The binder covered two neighbouring surfaces of its target, a DUF302 domain-containing protein from Alphaproteobacteria. One was a largely hydrophobic helix at the target's amino terminus, and the other comprised a β-strand and the nearby carboxy-terminal helix. The binder itself was a 92-residue minibinder built from helices and strands.

Target sequence: MKLSILIRILVLIAATCSWETQAMAADGLITIKSSFGPEDTMKRLEAEVKAKGLTVFARVDHAAGAAAVGLPLRPTDLIIFGNAKGGTPLMQQAQTVGIDLPLKALVWQDEQGATWLSYNDPAYLAGRHGVGEPATAAVTAMTGALHAIATKATTP

Starting binder sequence: SHGIKIVHGENWIALEYATKNPNLEDIMELLAKALKDGWKERTKGEKEDMTPLVAVLIRRDKGLTVYSIFFDFKSKRIKDKALEWIKEVLAQ

Structure prediction before any mutation:
Amino acid sequence: MKLSILIRILVLIAATCSWETQAMAADGLITIKSSFGPEDTMKRLEAEVKAKGLTVFARVDHAAGAAAVGLPLRPTDLIIFGNAKGGTPLMQQAQTVGIDLPLKALVWQDEQGATWLSYNDPAYLAGRHGVGEPATAAVTAMTGALHAIATKATTP
Amino acid sequence: SHGIKIVHGENWIALEYATKNPNLEDIMELLAKALKDGWKERTKGEKEDMTPLVAVLIRRDKGLTVYSIFFDFKSKRIKDKALEWIKEVLAQ
């Protein structure tokens, strides 16, 4: 079967299999499924952040925090990272962007045991703070870097 | 076309499909694999390994689920070649 025909079939199936179900909740949140467990996904994610020359500012292990107060929570691990070179151009246009920076990513496990990596869409953050058109080279570069880091952290 | 939007940067390409259906991840993964395998076949025999990293990204946008097939290439030159090929495939 020719690749173009297969693509047409898959897109047609996608277009005709619509039904209303409960959707994922958060606008501006990008999510990718990981081929690895939560611990390995986070180890790979931190390594890729560092490989890009970015600074890790903090890790927040929400599941450990929940356990410390006797509440159950599946793996939910946050990493906060970035650098001033990437973030300052956005804050120069709208200082309030600083509430959403540095960038951050969340590694979490769902009730079926699948591991996910989630992060904020830089275009969404720019739009939220009125950074005009999300057409600046900085937003595009930030988007590509985040996508690449996330992909490398979650695929073999 | 097929309702697929092409977005790209220096060394990456994203193919975006927006839908009200939040349950298309498996179909999008199949499409992603088909594109990766097709590119690998198209570039078979090249001296350089042009195979990208590929993933399906999922986001919400005002009542829509947006699936992105993301391709991360080793260089801009490889990405530019792949972009032309993807445009050809989608035009058929």

All structures and outcomes, whether gains, losses or ties, were computed rather than measured. Each round changed the best design so far, called the parent, and was compared with it. Residues belong to the binder unless marked as the target's.

## Round 1: position 72

Glutamate was put in place of Asp72, a fourth-strand residue that only grazed target Ala148 and Lys152. The modelled interface improved, and the variant became the parent. Glu72 formed salt bridges with target Lys52 and Lys152, probably because its extra methylene brought the negative charge within reach of both. Elsewhere, Arg59 gained a salt bridge with target Asp121, and some packing shifted.

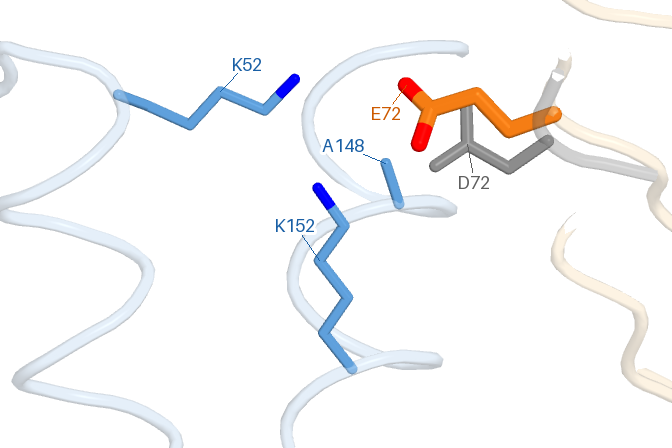
Glutamate (orange) in place of Asp72 (gray), with target Lys52, Ala148 and Lys152 in blue. These views use one predicted model apiece and draw its polar contacts as dashes; the discussion ignores those that don't recur across predictions.

## Round 2: position 17

Tyr17, in the second strand, rested against target Ala14. With phenylalanine in its place, the design scored about level with the parent, which was retained. Phe17 contacted target Ala14 and Ala15, while other hydrophobic contacts were both gained and lost. The tyrosine hydroxyl appeared to contribute little on this nonpolar patch.

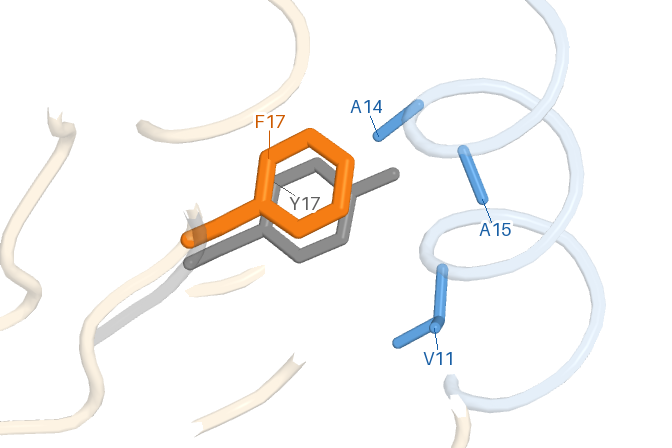
Phenylalanine in place of Tyr17, with target Val11, Ala14 and Ala15.

## Round 3: position 70

Threonine was tried in place of Phe70, whose ring extended from the fourth strand onto target His147 and Ala148. The variant scored far below the parent and was discarded. It could not be placed reliably on the target, so its contacts were unknown. A small, polar side chain plausibly could not cover the helix surface as the ring had.

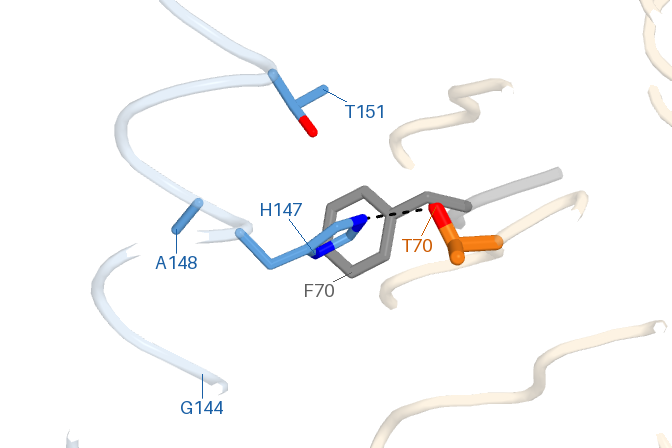
Threonine in place of Phe70, with target Gly144, His147, Ala148 and Thr151.

## Round 4: positions 35 and 38

The first helix received phenylalanine in place of Leu35 and alanine in place of Gly38. Both old residues had lightly brushed target Leu3, and Leu35 also target Ile7. The result was expected to be a stronger binder, and both changes were kept. Phe35 packed against target Leu3 and Ile7, while Ala38 remained peripheral. The larger ring may have filled a hydrophobic gap and alanine may have steadied the helix, but their effects were not separated.

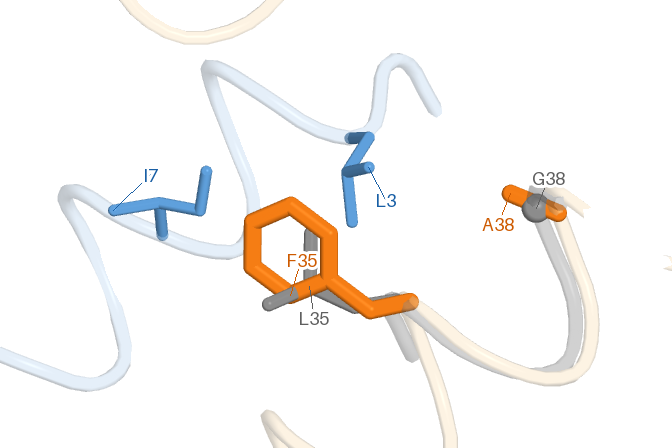
Phenylalanine in place of Leu35 and alanine in place of Gly38, with target Leu3 and Ile7.

## Round 5: positions 57 and 89

Histidine went in place of Leu57, a third-strand residue lying against target Ile32 and His147, and phenylalanine in place of Val89, which met target Leu3 from the second helix. The modelled interface deteriorated sharply, and the parent stood. No dependable binding arrangement emerged. Burial of a polar ring at 57 or crowding at 89 could each have been responsible.

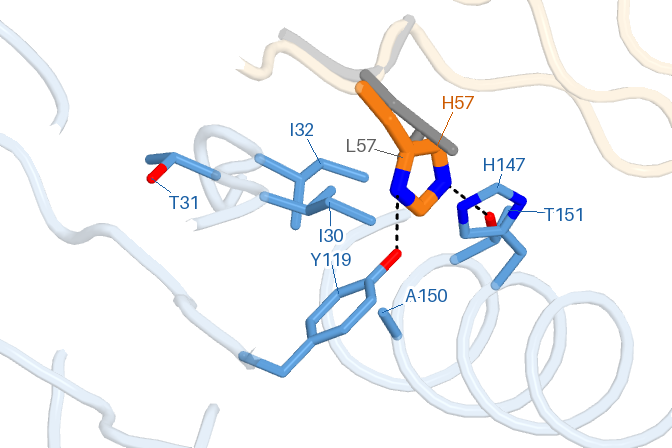
Histidine in place of Leu57, with target residues including Ile30, Ile32, Tyr119 and His147.

## Round 6: position 23

Leucine was put in place of Asn23, a loop residue in marginal contact with target Trp19. Predicted binding was essentially unchanged, and asparagine stayed. Leu23 did settle against the target tryptophan, but Ile27 lost contact with target Ile13, which may have offset any benefit.

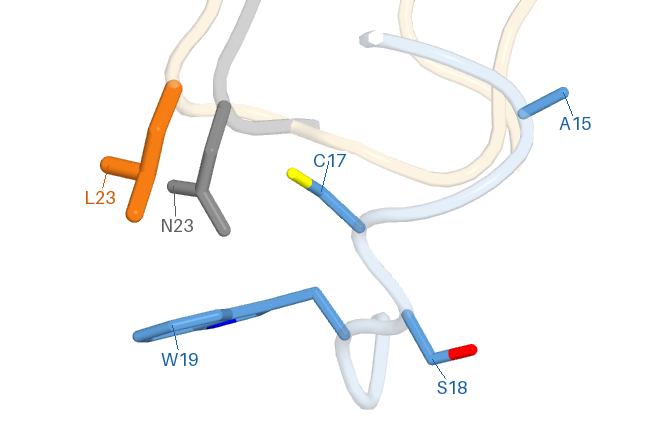
Leucine in place of Asn23, with target Ala15, Cys17, Ser18 and Trp19.

## Round 7: positions 34, 62 and 90

This round combined glycine in place of Ala34, arginine in place of Lys62 and valine in place of Leu90. In the helices, Ala34 had grazed target Leu3 and Leu6, and Leu90 target Ile7. The loop residue Lys62 had hydrogen-bonded through its backbone to target Asp27. The variant scored about the same as the parent and was not adopted.

Arg62 kept the hydrogen bond, as was reasonable for a backbone interaction. Gly34 stayed marginal, and Val90 had no consistent target contact. The old side chains probably contributed little, although opposing effects could have cancelled.

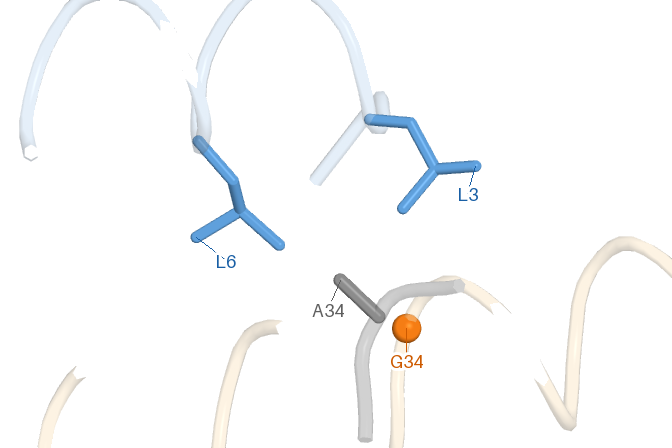
Glycine in place of Ala34, with target Leu3 and Leu6.

## Round 8: positions 8, 53 and 55

The first strand received glutamate in place of His8, which had skimmed target Thr140. The third received aspartate in place of Leu53 and glycine in place of Ala55, which had lain against target Lys152 and Thr151, respectively. This design scored above the parent, and all three changes were carried forward.

Asp53 kept the packing against target Lys152 and added a salt bridge to it, whereas Glu8 and Gly55 made only light contact. Arg59 lost its salt bridge to target Asp121, and Arg60 its backbone hydrogen bond to target Gly28. The new charge pair was a plausible source of the gain, but it was not tested alone.

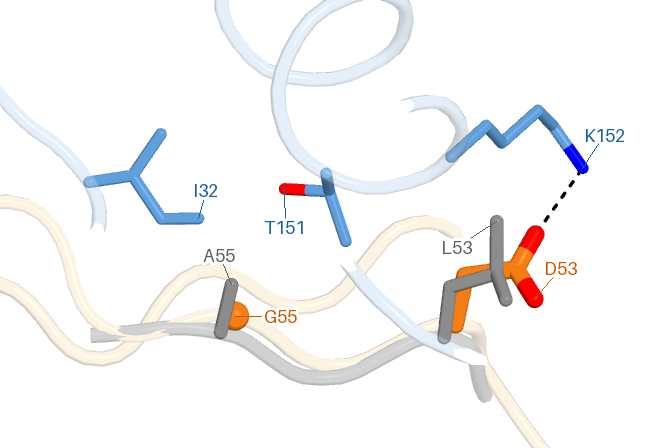
Aspartate in place of Leu53 and glycine in place of Ala55, with target Ile32, Thr151 and Lys152.

## Round 9: positions 57, 61 and 72

Glutamine was put in place of Leu57, and tyrosine in place of both Asp61 and Glu72. Among these strand residues, Leu57 had contacted target Ile30, Ile32 and His147, Asp61 had sat near the like charge of target Asp27, and Glu72 had paired with target Lys52. The variant was expected to be a much weaker binder and was dropped. Its position on the target was uncertain. Any relief of repulsion at 61 was presumably outweighed by a polar amide among isoleucines, the loss of the charge at 72, or both.

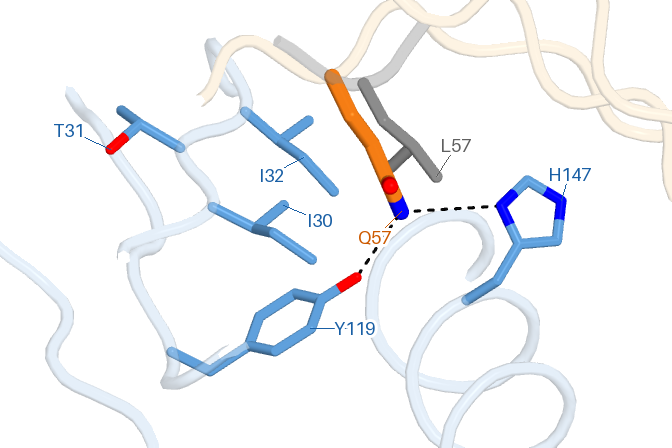
Glutamine in place of Leu57, with target Ile30, Thr31, Ile32, Tyr119 and His147.

## Round 10: positions 24, 27 and 59

The changes were isoleucine in place of Leu24, methionine in place of Ile27 and phenylalanine in place of Arg59. Leu24 had met target Ala14 from a loop, Ile27 target Leu10 and Ile13 from the first helix, and Arg59 target Ile30 from the third strand. The design scored far below the parent, and none of the changes was kept.

All those contacts persisted, and Met27 also reached target Ala14. Only the hydrogen bond from Lys62 to target Asp27 was lost, so the contacts did not explain so large a decline.

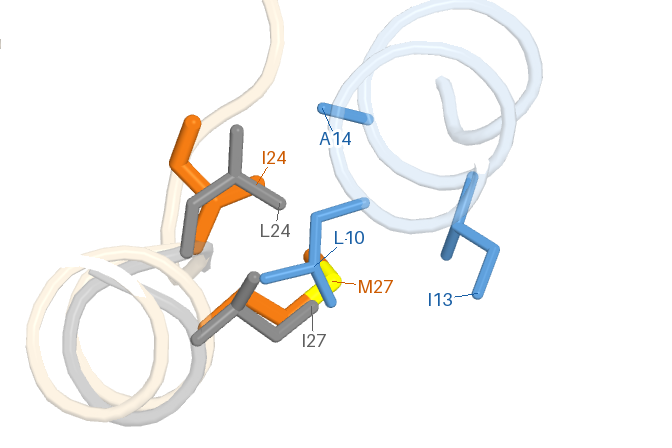
Methionine in place of Ile27 and isoleucine in place of Leu24, with target Leu10, Ile13 and Ala14.

## Round 11: position 12

Leucine was tried in place of Trp12, a second-strand residue lying over target Gly144. The modelled interface deteriorated severely, so tryptophan was retained. The variant yielded no trustworthy model of the complex. Glycine leaves a shallow, open patch on a helix, which a broad indole ring could probably cover far better than leucine.

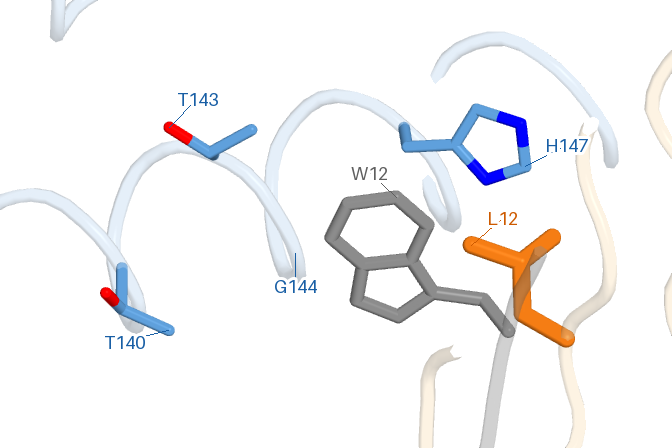
Leucine in place of Trp12, with target Thr140, Thr143, Gly144 and His147.

## Round 12: positions 4, 19 and 70

Asparagine went in place of both Ile4 and Phe70, and tryptophan in place of Thr19. Ile4, in a loop, had brushed target Ile7, and Thr19, in the second strand, target Ala14. Phe70 had covered target His147 and Ala148. A much weaker binder was predicted, and the parent was kept.

Trp19 spread over target Val11, Ala14 and Ala15, but Asn4 had no stable partner and Asn70 retained only target His147. Trp12 and Tyr17 also lost packing. Removal of the ring at 70 was a likely contributor, given round 3, although the other changes may have added to the damage.

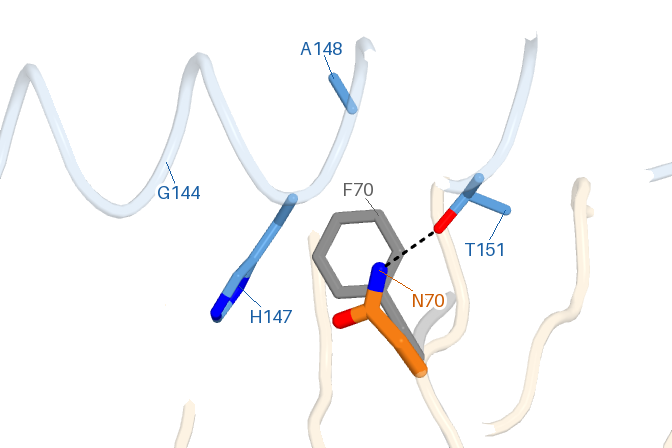
Asparagine in place of Phe70, with target Gly144, His147, Ala148 and Thr151.

## Round 13: position 27

Leucine was put in place of Ile27, which contacted target Leu10 and Ile13. The modelled interface was about as good as before, and the change was not taken up. Leu27 met the same residues, suggesting that this hydrophobic patch was indifferent to where the side chain branched.

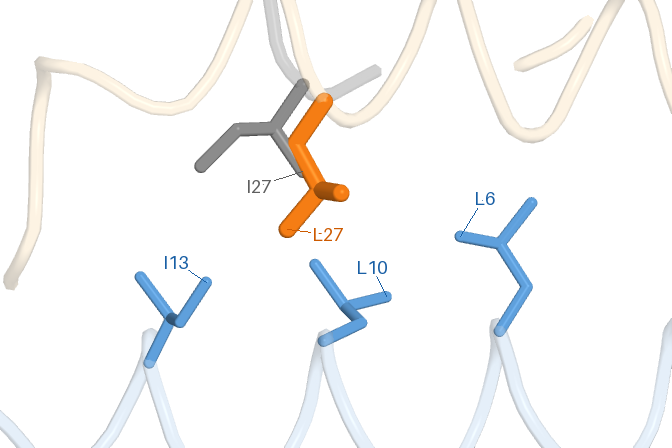
Leucine in place of Ile27, with target Leu6, Leu10 and Ile13.

## Round 14: positions 34 and 63

Isoleucine in place of Ala34 was paired with asparagine in place of Gly63. Ala34 had just reached target Leu3 and Leu6, while Gly63, in a loop, had no lasting target contact. The pair scored far below the parent and was rejected.

Ile34 packed against target Leu6 and Asn63 still had no partner, but Phe35 lost target Leu3 and Tyr17 lost target Ala14. Added bulk at 34 may have displaced the target helix, or the loop may have needed the backbone freedom of glycine.

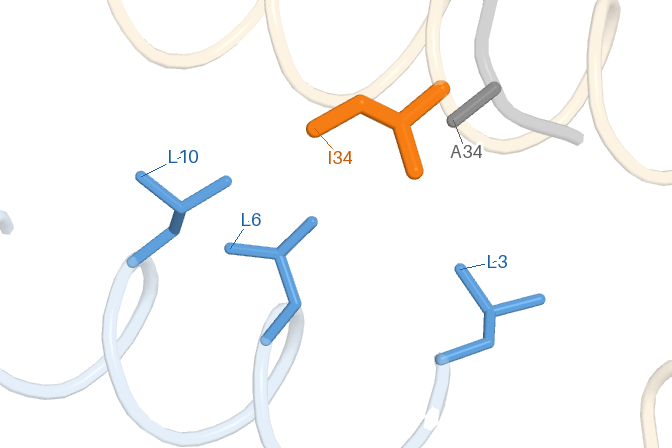
Isoleucine in place of Ala34, with target Leu3, Leu6 and Leu10.

## Round 15: position 25

At the start of the first helix, leucine went in place of Glu25, which lay against target Lys33. The variant was expected to be a stronger binder and became the parent. Leu25 kept that contact and added target Trp116, although Lys62 lost its hydrogen bond to target Asp27. The glutamate had formed no salt bridge, and the target lysine's hydrocarbon stem and the adjacent indole apparently suited a nonpolar partner better.

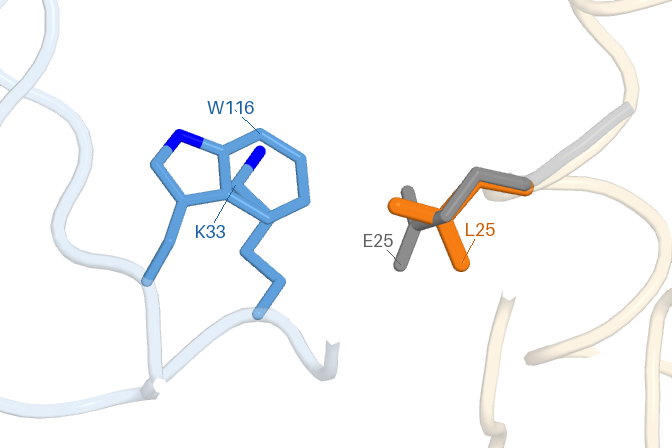
Leucine in place of Glu25, with target Lys33 and Trp116.

## Round 16: position 61

Serine was tried in place of Asp61, a third-strand residue in slight contact with target Asp27. The design scored on a par with the parent, which remained in use. Ser61 was equally peripheral, so any repulsion between the two aspartates had probably cost little.

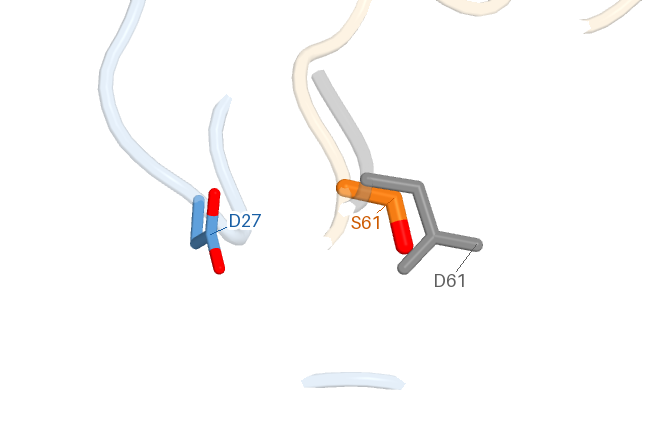
Serine in place of Asp61, with target Asp27.

## Round 17: position 17

Lysine was put in place of Tyr17, whose ring now lay on target Val11 and Ala14. The modelled interface deteriorated, and tyrosine stayed. Lys17 only skimmed target Ala14 and Ala15, while His2, Ile27 and Phe35 each lost packing along the same target helix. Together with the tolerance of phenylalanine, this suggested that the patch favored an aromatic ring over a flexible, charged chain.

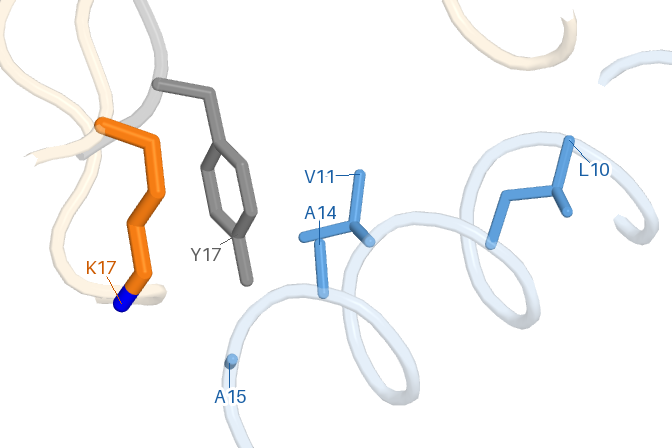
Lysine in place of Tyr17, with target Leu10, Val11, Ala14 and Ala15.

## Round 18: position 70

Serine went in place of Phe70, which still rested on target His147 and Ala148. The variant scored far below the parent and was set aside. Ser70 touched target His147 and hydrogen-bonded to it and to target Thr151, but the salt bridges of Asp53 and Glu72 disappeared. The new hydrogen bonds seemingly could not replace the ring, which may also have held the neighbouring charges in register.

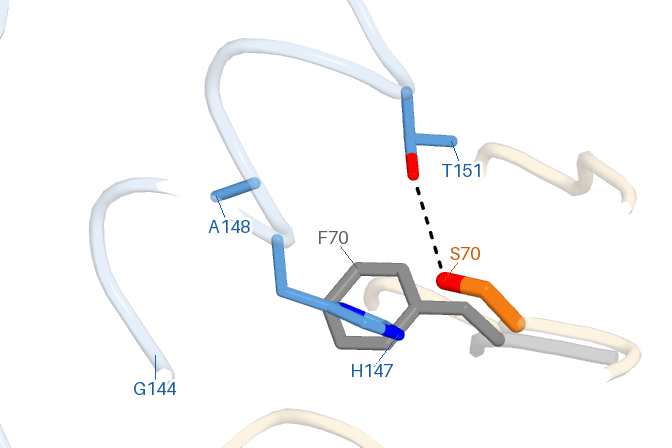
Serine in place of Phe70, with target Gly144, His147, Ala148 and Thr151.

## The final design and the target's preferences

The best design came from round 15 and was expected to be a much stronger binder than the starting one. Its new residues were Glu8, Leu25, Phe35, Ala38, Asp53, Gly55 and Glu72.

Final binder sequence: SHGIKIVEGENWIALEYATKNPNLLDIMELLAKAFKDAWKERTKGEKEDMTPDVGVLIRRDKGLTVYSIFFEFKSKRIKDKALEWIKEVLAQ

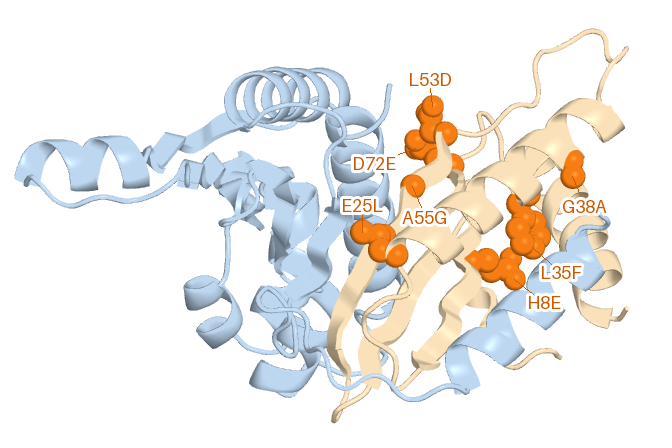
The final complex, with the target in pale blue, the binder in pale orange and side chains that differ from the start as orange spheres.

On the target's carboxy-terminal helix, the predictions favored large aromatic side chains, with Trp12 over target Gly144 and Phe70 over target His147 and Ala148. Beside these they favored acids able to reach target Lys52 and Lys152, namely Glu72 and, less certainly, Asp53. Along the target strand, Ile58 paired its backbone with target Thr31 and Leu57 lay against target Ile30 and Ile32, while leucine was preferred to glutamate at 25, next to target Lys33 and Trp116.

On the target's amino-terminal helix, the favored surface was hydrophobic, with an aromatic ring at 17 and isoleucine or leucine at 27. Leu31, Phe35, Trp85 and Val89 extended that surface in the final model.

The predictions argued against small polar residues at 70, leucine at 12 and lysine at 17. Polar residues at 57 and added bulk at 34 were also suspect, although they were tried only alongside other changes. Extra contacts alone did not reliably improve the modelled interface, particularly when established packing was lost.